# A nanobody against a Halobacteriales TIGR00266 family protein

The starting design was a 113-residue nanobody that could not be placed on its target with any confidence. That target was a TIGR00266 family protein from Halobacteriales, possibly just one domain of it. All structures and binding outcomes here were computed, not measured. Residues are numbered sequentially along each chain, without an antibody numbering scheme.

Target sequence: MRYTIDKRPSYAVLELELAEGEEIETKPGAMMTQSAGIENETSIGGDDGVMGMAKRAMSDERGLIENTYYATDDDAEVTLVPDHPGDITAINVSERGPIRSQSGSLLAWEPLVERSTEMNNRSNLFSSGELTVLGISGQGMAFVSSYGSMYEQQVTPGEPLTVDEDHLVAWSAGLSMDRRKDGSIKSTMLGGEGFVTEFSGEGHVWLQTRNPLTLMSGGTEHEDDDGAGGPSVDDFI

Starting nanobody: DVQLQASGGGSVQAGGSLRLSCVASQNISTFNSMGWYRQVPGSQRERVALIRGDRTTYAGSVEGRFTISRDNAKNSIYLQMNNLKPEDSAVYYCRALGKGLYWGQGTQVTVSS

Structure prediction before any mutation:
């Protein structure tokens, strides 16, 4: 599989070239275009059972449902897009080790990459009560999206990093986390409480240069969606 | 035209074991990947295990309990299922991807408490 990330950093697209018998998993609704020789199917991936029901009820991305695009010919192409303005980055899970991300950020992944929805004693990291964290492990490439530009920062021993939760996209699973309320007041129109997380240890953190909640507040009204309750990003077109 | 025949399903009590087999009508070394999926009525198919070259991956719910393996000489893949739980009850399908996507007929696995 070959890939190109084009139209960076504001409206990035993921262009994939698949050889015959190669495949890519995607979140629902990611496909923009496909050439002849690309076919697809839908399946459930990640955790299942009692926890699977709870995870689906808590996630609007439907982290258990995935689309598979596969090539029946060489030089078959598929183009994938996030559902929001911003960037895409490739994370090699084979080289970087296991990572965690917000559930809405994972755009596409290779077949040997495994997703799991995580429930823990801490509340959801990215907004009060509604979002879950995906564990991402196994072998191959994972493609994550961001609001605004993607910003990667290394964490080294003795140099902890404090991050505003609304700017957090993904992080190395081996990092230690100390999450707390930052005491600041977010926009009253967006709701929710501000959280910061201190990362320590050795690994990487992937950040987004735009806060999804602030970005959505500049558009037209819309009914409630998971954790936001603000206007759609489509209002900026 | 590729045919996949899945077998080895049945009824077992919780904590028991079963071994599923899938026999292909052609040389399985020609496939890029093969795997096991399961489906409960009214739900989408779930990926259980995938084998691609020398690498394997598993759904989190079965990791450590299930093992996928391949025998090229018998044109077969297997799913060894240990420490079975009632939630493992489903129809299990084998899948192969090469020049096209192929599915076997399902084999029923039923785990009683």
């Amino acid at each position: 599989m070959r890939y190109t990330i084009d139209k960076r950093p504001s409206y990035a697209v993921l262009e994939l070239e698949l050889a015959e018998g190669e495949e890519i998993e995607t979140k629902p609704g990611a496909m923009m275009t496909q050439s002849a020789g690309i076919e697809n199917e839908t399946s459930i991936g990640g955790d299942d059972g009692v926890m699977g029901m709870a995870k689906r009820a808590m996630s609007d991305e439907r982290g258990l449902i995935e689309n598979t695009y596969y090539a029946t010919d060489d030089d078959a192409e598929v183009t994938l897009v996030p559902d929001h303005p911003g960037d895409i980055t490739a994370i090699n899970v084979s080289e970087r080790g296991p990572i965690r991300s917000q559930s809405g950020s994972l755009l596409a992944w290779e077949p040997l990459v495994e997703r799991s929805t995580e429930m823990n004693n801490r509340s959801n990291l990215f907004s009060s009560g509604e979002l879950t964290v995906l564990g991402i492990s196994g072998q191959g490439m994972a493609f994550v999206s961001s609001y605004g530009s993607m910003y990667e920062q290394q964490v080294t021993p003795g140099e902890p990093l404090t991050v505003d939760e609304d700017h957090l996209v993904a992080w190395s699973a081996g990092l230690s986390m100390d999450r707390r309320k930052d005491g600041s007041i977010k926009s009253t129109m967006l709701g929710g409480e501000g959280f910061v997380t201190e990362f320590s240890g050795e690994g990487h953190v992937w950040l987004q240069t735009r806060n999804p909640l602030t970005l959505m507040s500049g558009g037209t009204e819309h009914e409630d969606d998971d954790g936001a309750g603000g206007p759609s990003v489509d209002d900026f077109i | 035209d590729v045919q996949l025949q899945a077998s080895g399903g049945g009824s077992v009590q919780a904590g028991g074991s079963l071994r599923l087999s899938c026999v292909a009508s052609q040389n399985i070394s020609t496939f890029n990947s093969m795997g096991w999926y399961r489906q409960v009525p009214g739900s989408q198919r779930e990926r259980v295990a995938l084998i691609r070259g020398d690498r394997t991956t598993y759904a989190g719910s079965v990791e450590g309990r299930f093992t996928i393996s391949r025998d090229n000489a018998k044109n077969s893949i297997y799913l060894q299922m240990n420490n079975l739980k009632p939630e493992d009850s489903a129809v299990y399908y084998c899948r192969a991807l090469g020049k096209g996507l192929y599915w076997g007929q399902g084999t029923q696995v039923t785990v009683s408490s």

Each trial edited the parent sequence, meaning the best nanobody so far, and was compared with it.

## 1. L50Y

L50Y replaced a CDR2 leucine whose contacts were unknown, since the starting pose was uncertain. The edit was predicted to be strongly favorable for binding, and this variant became the parent sequence. Y50 hydrogen-bonded to target E23 and lay against E23, P111 and L112. Tyrosine probably suited this spot because its ring could cover the nonpolar residues while its hydroxyl served the carboxylate.

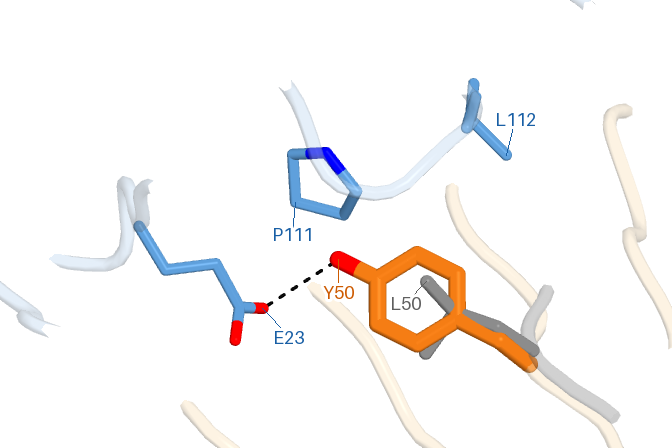
L50Y beside target E23, P111 and L112, with the old side chain gray, the new one orange and target residues blue. The close-ups each come from a single predicted structure, whose polar contacts are dashed; the description keeps to bonds found in a majority of the models.

## 2. Y50D

Y50D put a short acid in place of the ring that touched target E23, P111 and L112. The binder bearing it underperformed the parent sequence in the prediction and was dropped. D50 made no stable contact, and the binder's S33, R47 and R52 lost hydrogen bonds, although the arginines found salt bridges to target E66 and E23, respectively. These apparently could not compensate for losing the tyrosine.

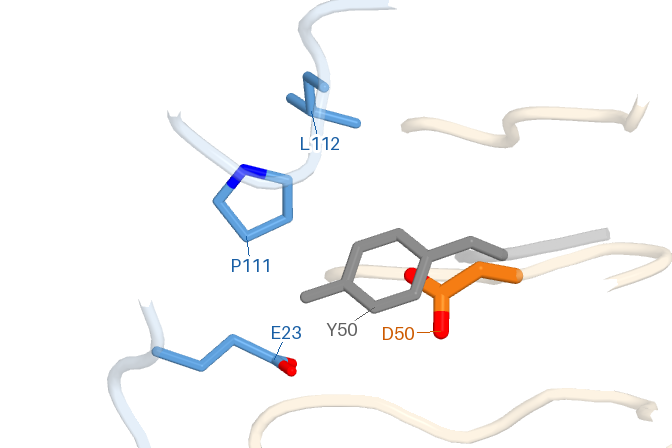
Y50D with target E23, P111 and L112.

## 3. L97T

In CDR3, L97T changed a leucine that rested against target G21, E23 and Y70. The variant showed greatly reduced predicted binding and was set aside. T97 only grazed G21 and E23, and the binder's Q44, Y50 and R52 each lost contacts too. Threonine branches close to the backbone, so it may have constrained the loop while providing little contact in return.

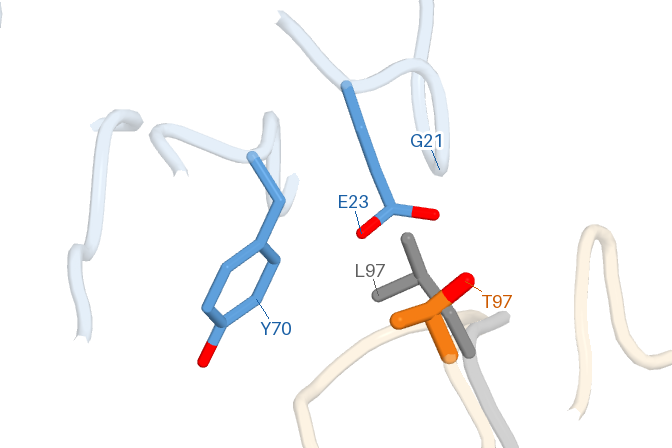
L97T with target G21, E23 and Y70.

## 4. R95F

R95F exchanged the CDR3 arginine that formed salt bridges with target E23 and E41 for an aromatic residue. Predicted binding deteriorated sharply, and the parent sequence stayed. The variant had no reliable placement on the target. Phenylalanine offers carboxylates neither charge nor hydrogen bonds, so the edit likely removed an electrostatic anchor.

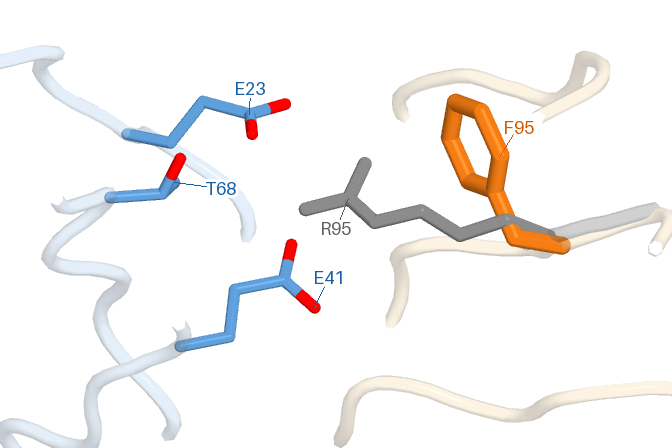
R95F, overlaid on the parent's pose, with target E23, E41 and T68.

## 5. R55N+K99H

R55N+K99H altered a CDR2 arginine touching target L112 and a CDR3 lysine touching target E20. Together the edits were neutral for predicted binding, and neither was kept. N55 still met L112 and added a hydrogen bond to Q139, while H99 stayed against E20 and hydrogen-bonded to it and to the T72 backbone. The new bonds may have offset the loss of positive charge, but the separate effects were unresolved.

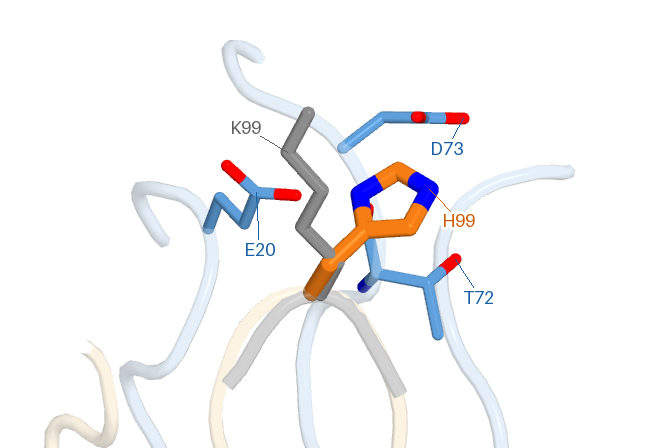
K99H with target E20, T72 and D73.

## 6. Y50W

Y50W enlarged the aromatic residue that hydrogen-bonded to target E23 and covered P111 and L112. The binder bearing it was predicted to fall far short of the parent sequence and was discarded. Its pose became uncertain. Tryptophan is bulkier and holds its hydrogen-bond donor in a different place, so aromatic character alone seemed insufficient.

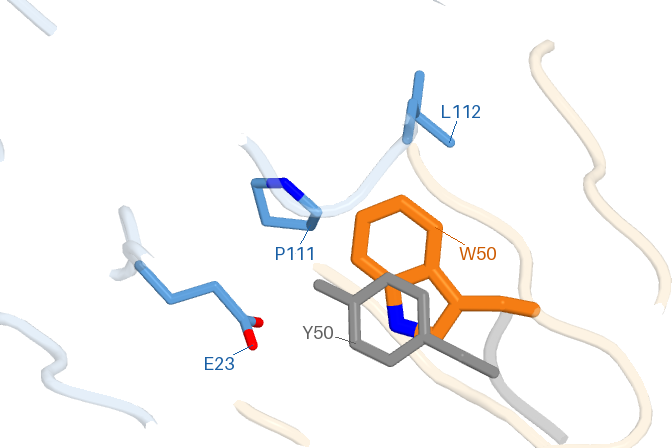
Y50W with target E23, P111 and L112.

## 7. N32D

N32D turned a CDR1 amide lying against target G21 into an acid of nearly the same shape. The variant showed reduced binding in the model and was not retained. D32 still touched G21, so the contacts did not explain the decline. Repulsion from this acidic region, which includes target E20, was one possibility.

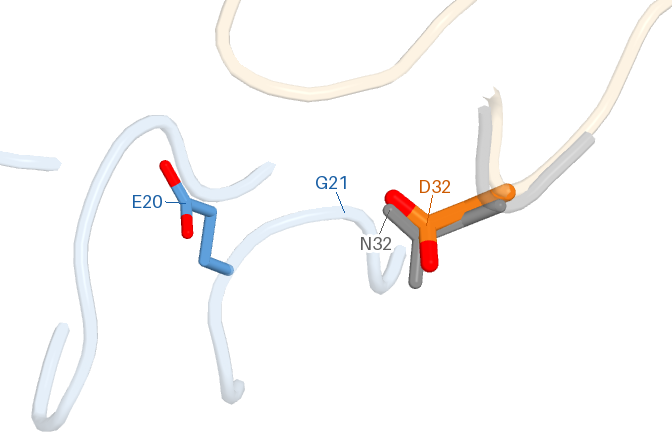
N32D with target E20 and G21.

## 8. Y50L+T57A

Y50L+T57A restored the original leucine in place of the tyrosine at target E23, P111 and L112, and trimmed a CDR2 threonine that touched L112 and hydrogen-bonded to E114. Computed binding worsened, leaving the parent sequence unchanged. The pose shifted, and binder R47 came against target E25. L50 reached only P111, while A57 still touched L112 and E114 but lost the hydrogen bond. Removing either hydroxyl could have contributed.

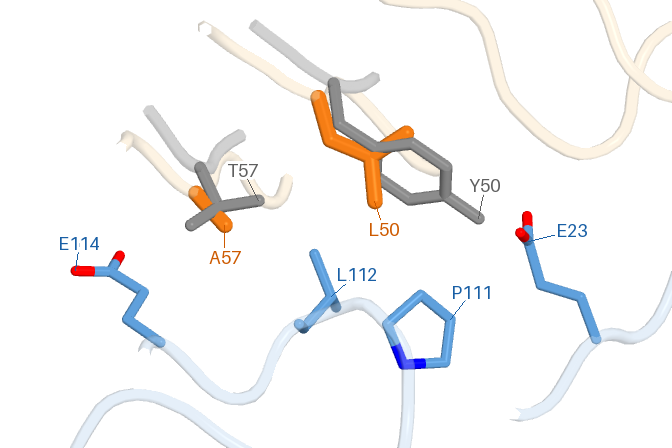
Y50L+T57A with target E23, P111, L112 and E114.

## 9. R55L+G100Y

R55L+G100Y changed the arginine beside target L112 and a CDR3 glycine with no consistent target contact. The pair was predicted to favor binding, and both edits joined L50Y in the parent sequence. L55 nestled against L112 and Q139, and Y100 against T72. Binder K99 gained salt bridges to E20 and D73 and a hydrogen bond to the T72 backbone, while R52 lost its bond to the G21 backbone. Better nonpolar contact and a better-positioned lysine were plausible reasons, though neither edit could be credited alone.

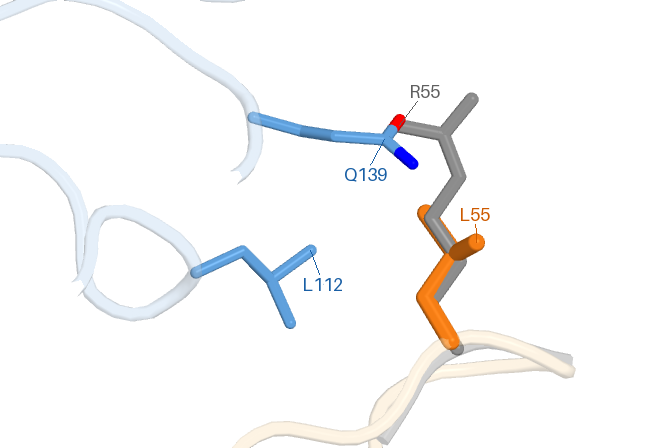
R55L with target L112 and Q139.

## 10. Y50E

Y50E substituted glutamate for the tyrosine contacting target E23, P111 and L112. The binder bearing it did far worse than the parent sequence in the prediction and was dropped. E50 sat close to the like-charged E23, and the pose moved. Binder R52 picked up contacts with E23 and P111, but S33 lost its hydrogen bond to E23 and T57 left E114. Charge repulsion probably compounded the loss of the ring.

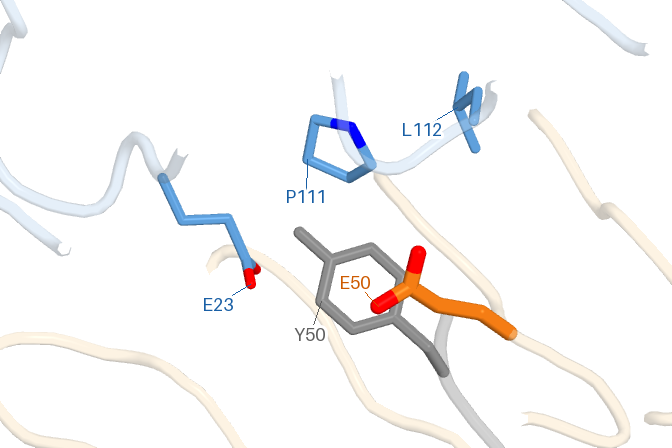
Y50E with target E23, P111 and L112.

## 11. L97F

L97F placed a larger side chain where leucine met target G21, E23 and Y70. The variant showed weaker predicted binding and was not carried forward. F97 touched the same residues, so the contacts gave no clear explanation. The rigid ring may have been harder to accommodate.

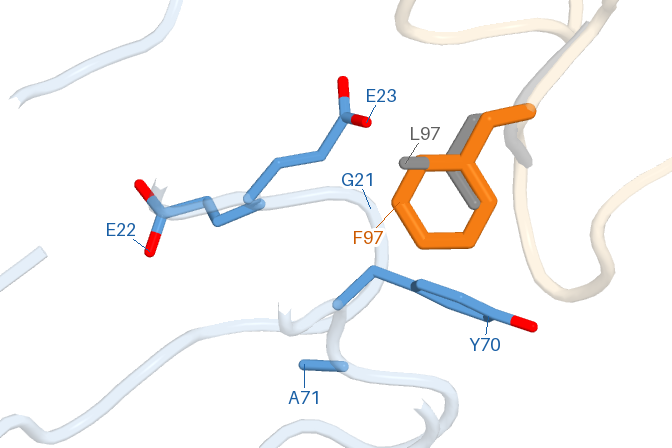
L97F with target G21, E22, E23, Y70 and A71.

## 12. L97G

L97G removed that side chain altogether, along with its packing against target G21, E23 and Y70. Predicted binding improved, and the edit entered the parent sequence. The backbones of G97 and G98 now hydrogen-bonded to Y70. Binder R52 regained its bond to the G21 backbone and formed a salt bridge with E23, although K99 packed less against E20. Glycine probably let the loop settle into a backbone fit that leucine, threonine and phenylalanine all hindered.

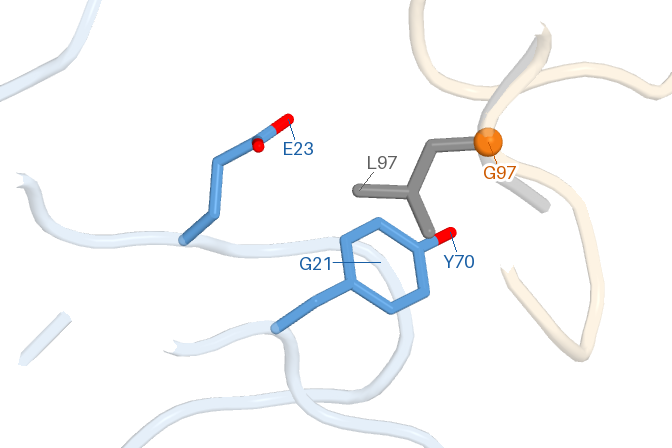
L97G with target G21, E23 and Y70.

## 13. L55S

L55S put a small polar residue where leucine leaned on target L112 and Q139. The edit was strongly unfavorable for predicted binding and was rejected. No dependable pose emerged. Arginine, asparagine and leucine had all reached L112, so serine may simply have been too short.

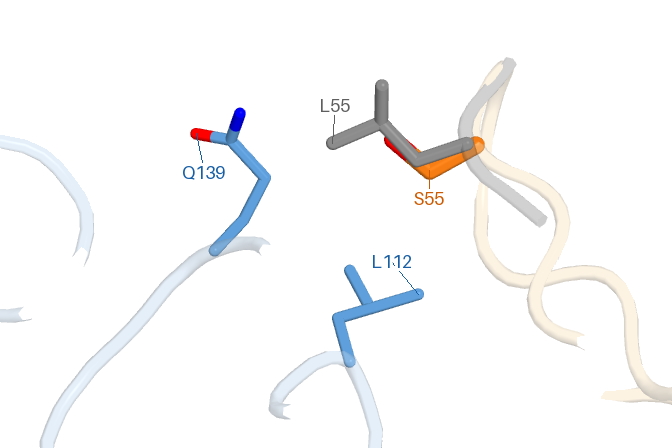
L55S, overlaid on the parent's pose, with target L112 and Q139.

## 14. Y50N+K99Q

Y50N+K99Q introduced amides in place of the tyrosine at target E23, P111 and L112 and the lysine that engaged E20, D73 and the T72 backbone. The binder bearing both was predicted to underperform badly, so the parent sequence stood. It could not be positioned with confidence. Losing the ring might have been enough, given the earlier results at position 50, but the lost salt bridges could also have mattered.

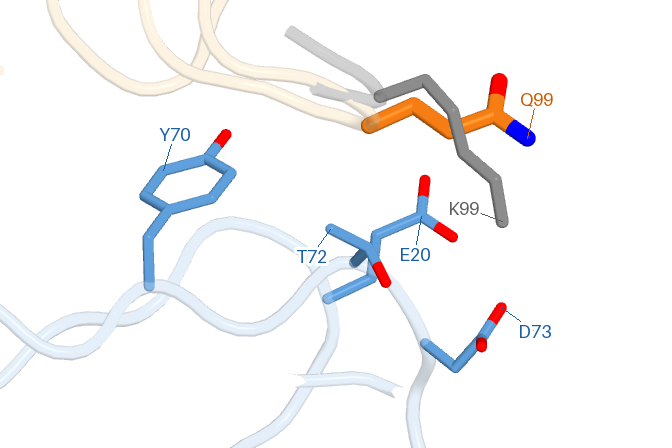
K99Q, overlaid on the parent's pose, with target E20, Y70, T72 and D73.

## The resulting design

The best design was L50Y+R55L+L97G+G100Y, which had a confidently modelled interface and far better predicted binding than the start.

Final nanobody: DVQLQASGGGSVQAGGSLRLSCVASQNISTFNSMGWYRQVPGSQRERVAYIRGDLTTYAGSVEGRFTISRDNAKNSIYLQMNNLKPEDSAVYYCRAGGKYLYWGQGTQVTVSS

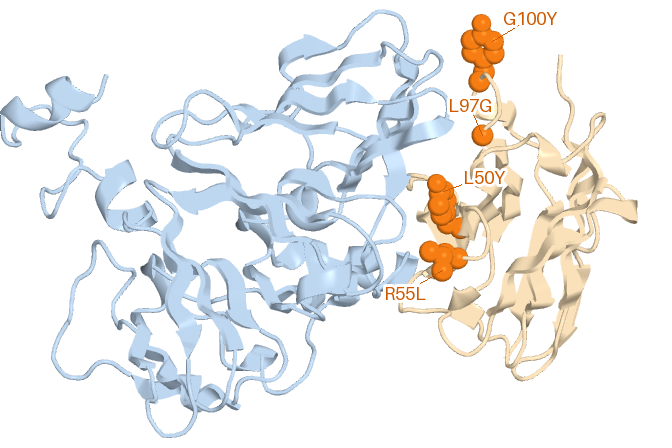
The final complex, with the target pale blue, the binder pale orange and side chains differing from the start as orange spheres.

## What this target wants

The modelled site was an acidic surface of strands and loops, with a nonpolar patch at P111 and L112. Target E23 was its hub, engaged by the binder's S33, Y50, R52 and R95. The framework contributed too, though it was never edited: R47 paired with target E25, W103 hydrogen-bonded to E41, and R45 bonded backbone to backbone with I44. Binder E63 remained near the like-charged target E114, and changing it was untested.

Above all, the predictions favored tyrosine at binder position 50, arginine at 95 to bridge target E23 and E41, and glycine at 97 so the backbone could bond to Y70. They also favored a side chain at 55 long enough to reach L112, with leucine there and tyrosine at 100 succeeding as a pair. T57 and K99 made well-matched polar contacts, but neither was tested alone. The predictions argued against acids at 32 or 50, tryptophan at 50, phenylalanine at 95, serine at 55, and branched or bulky side chains at 97.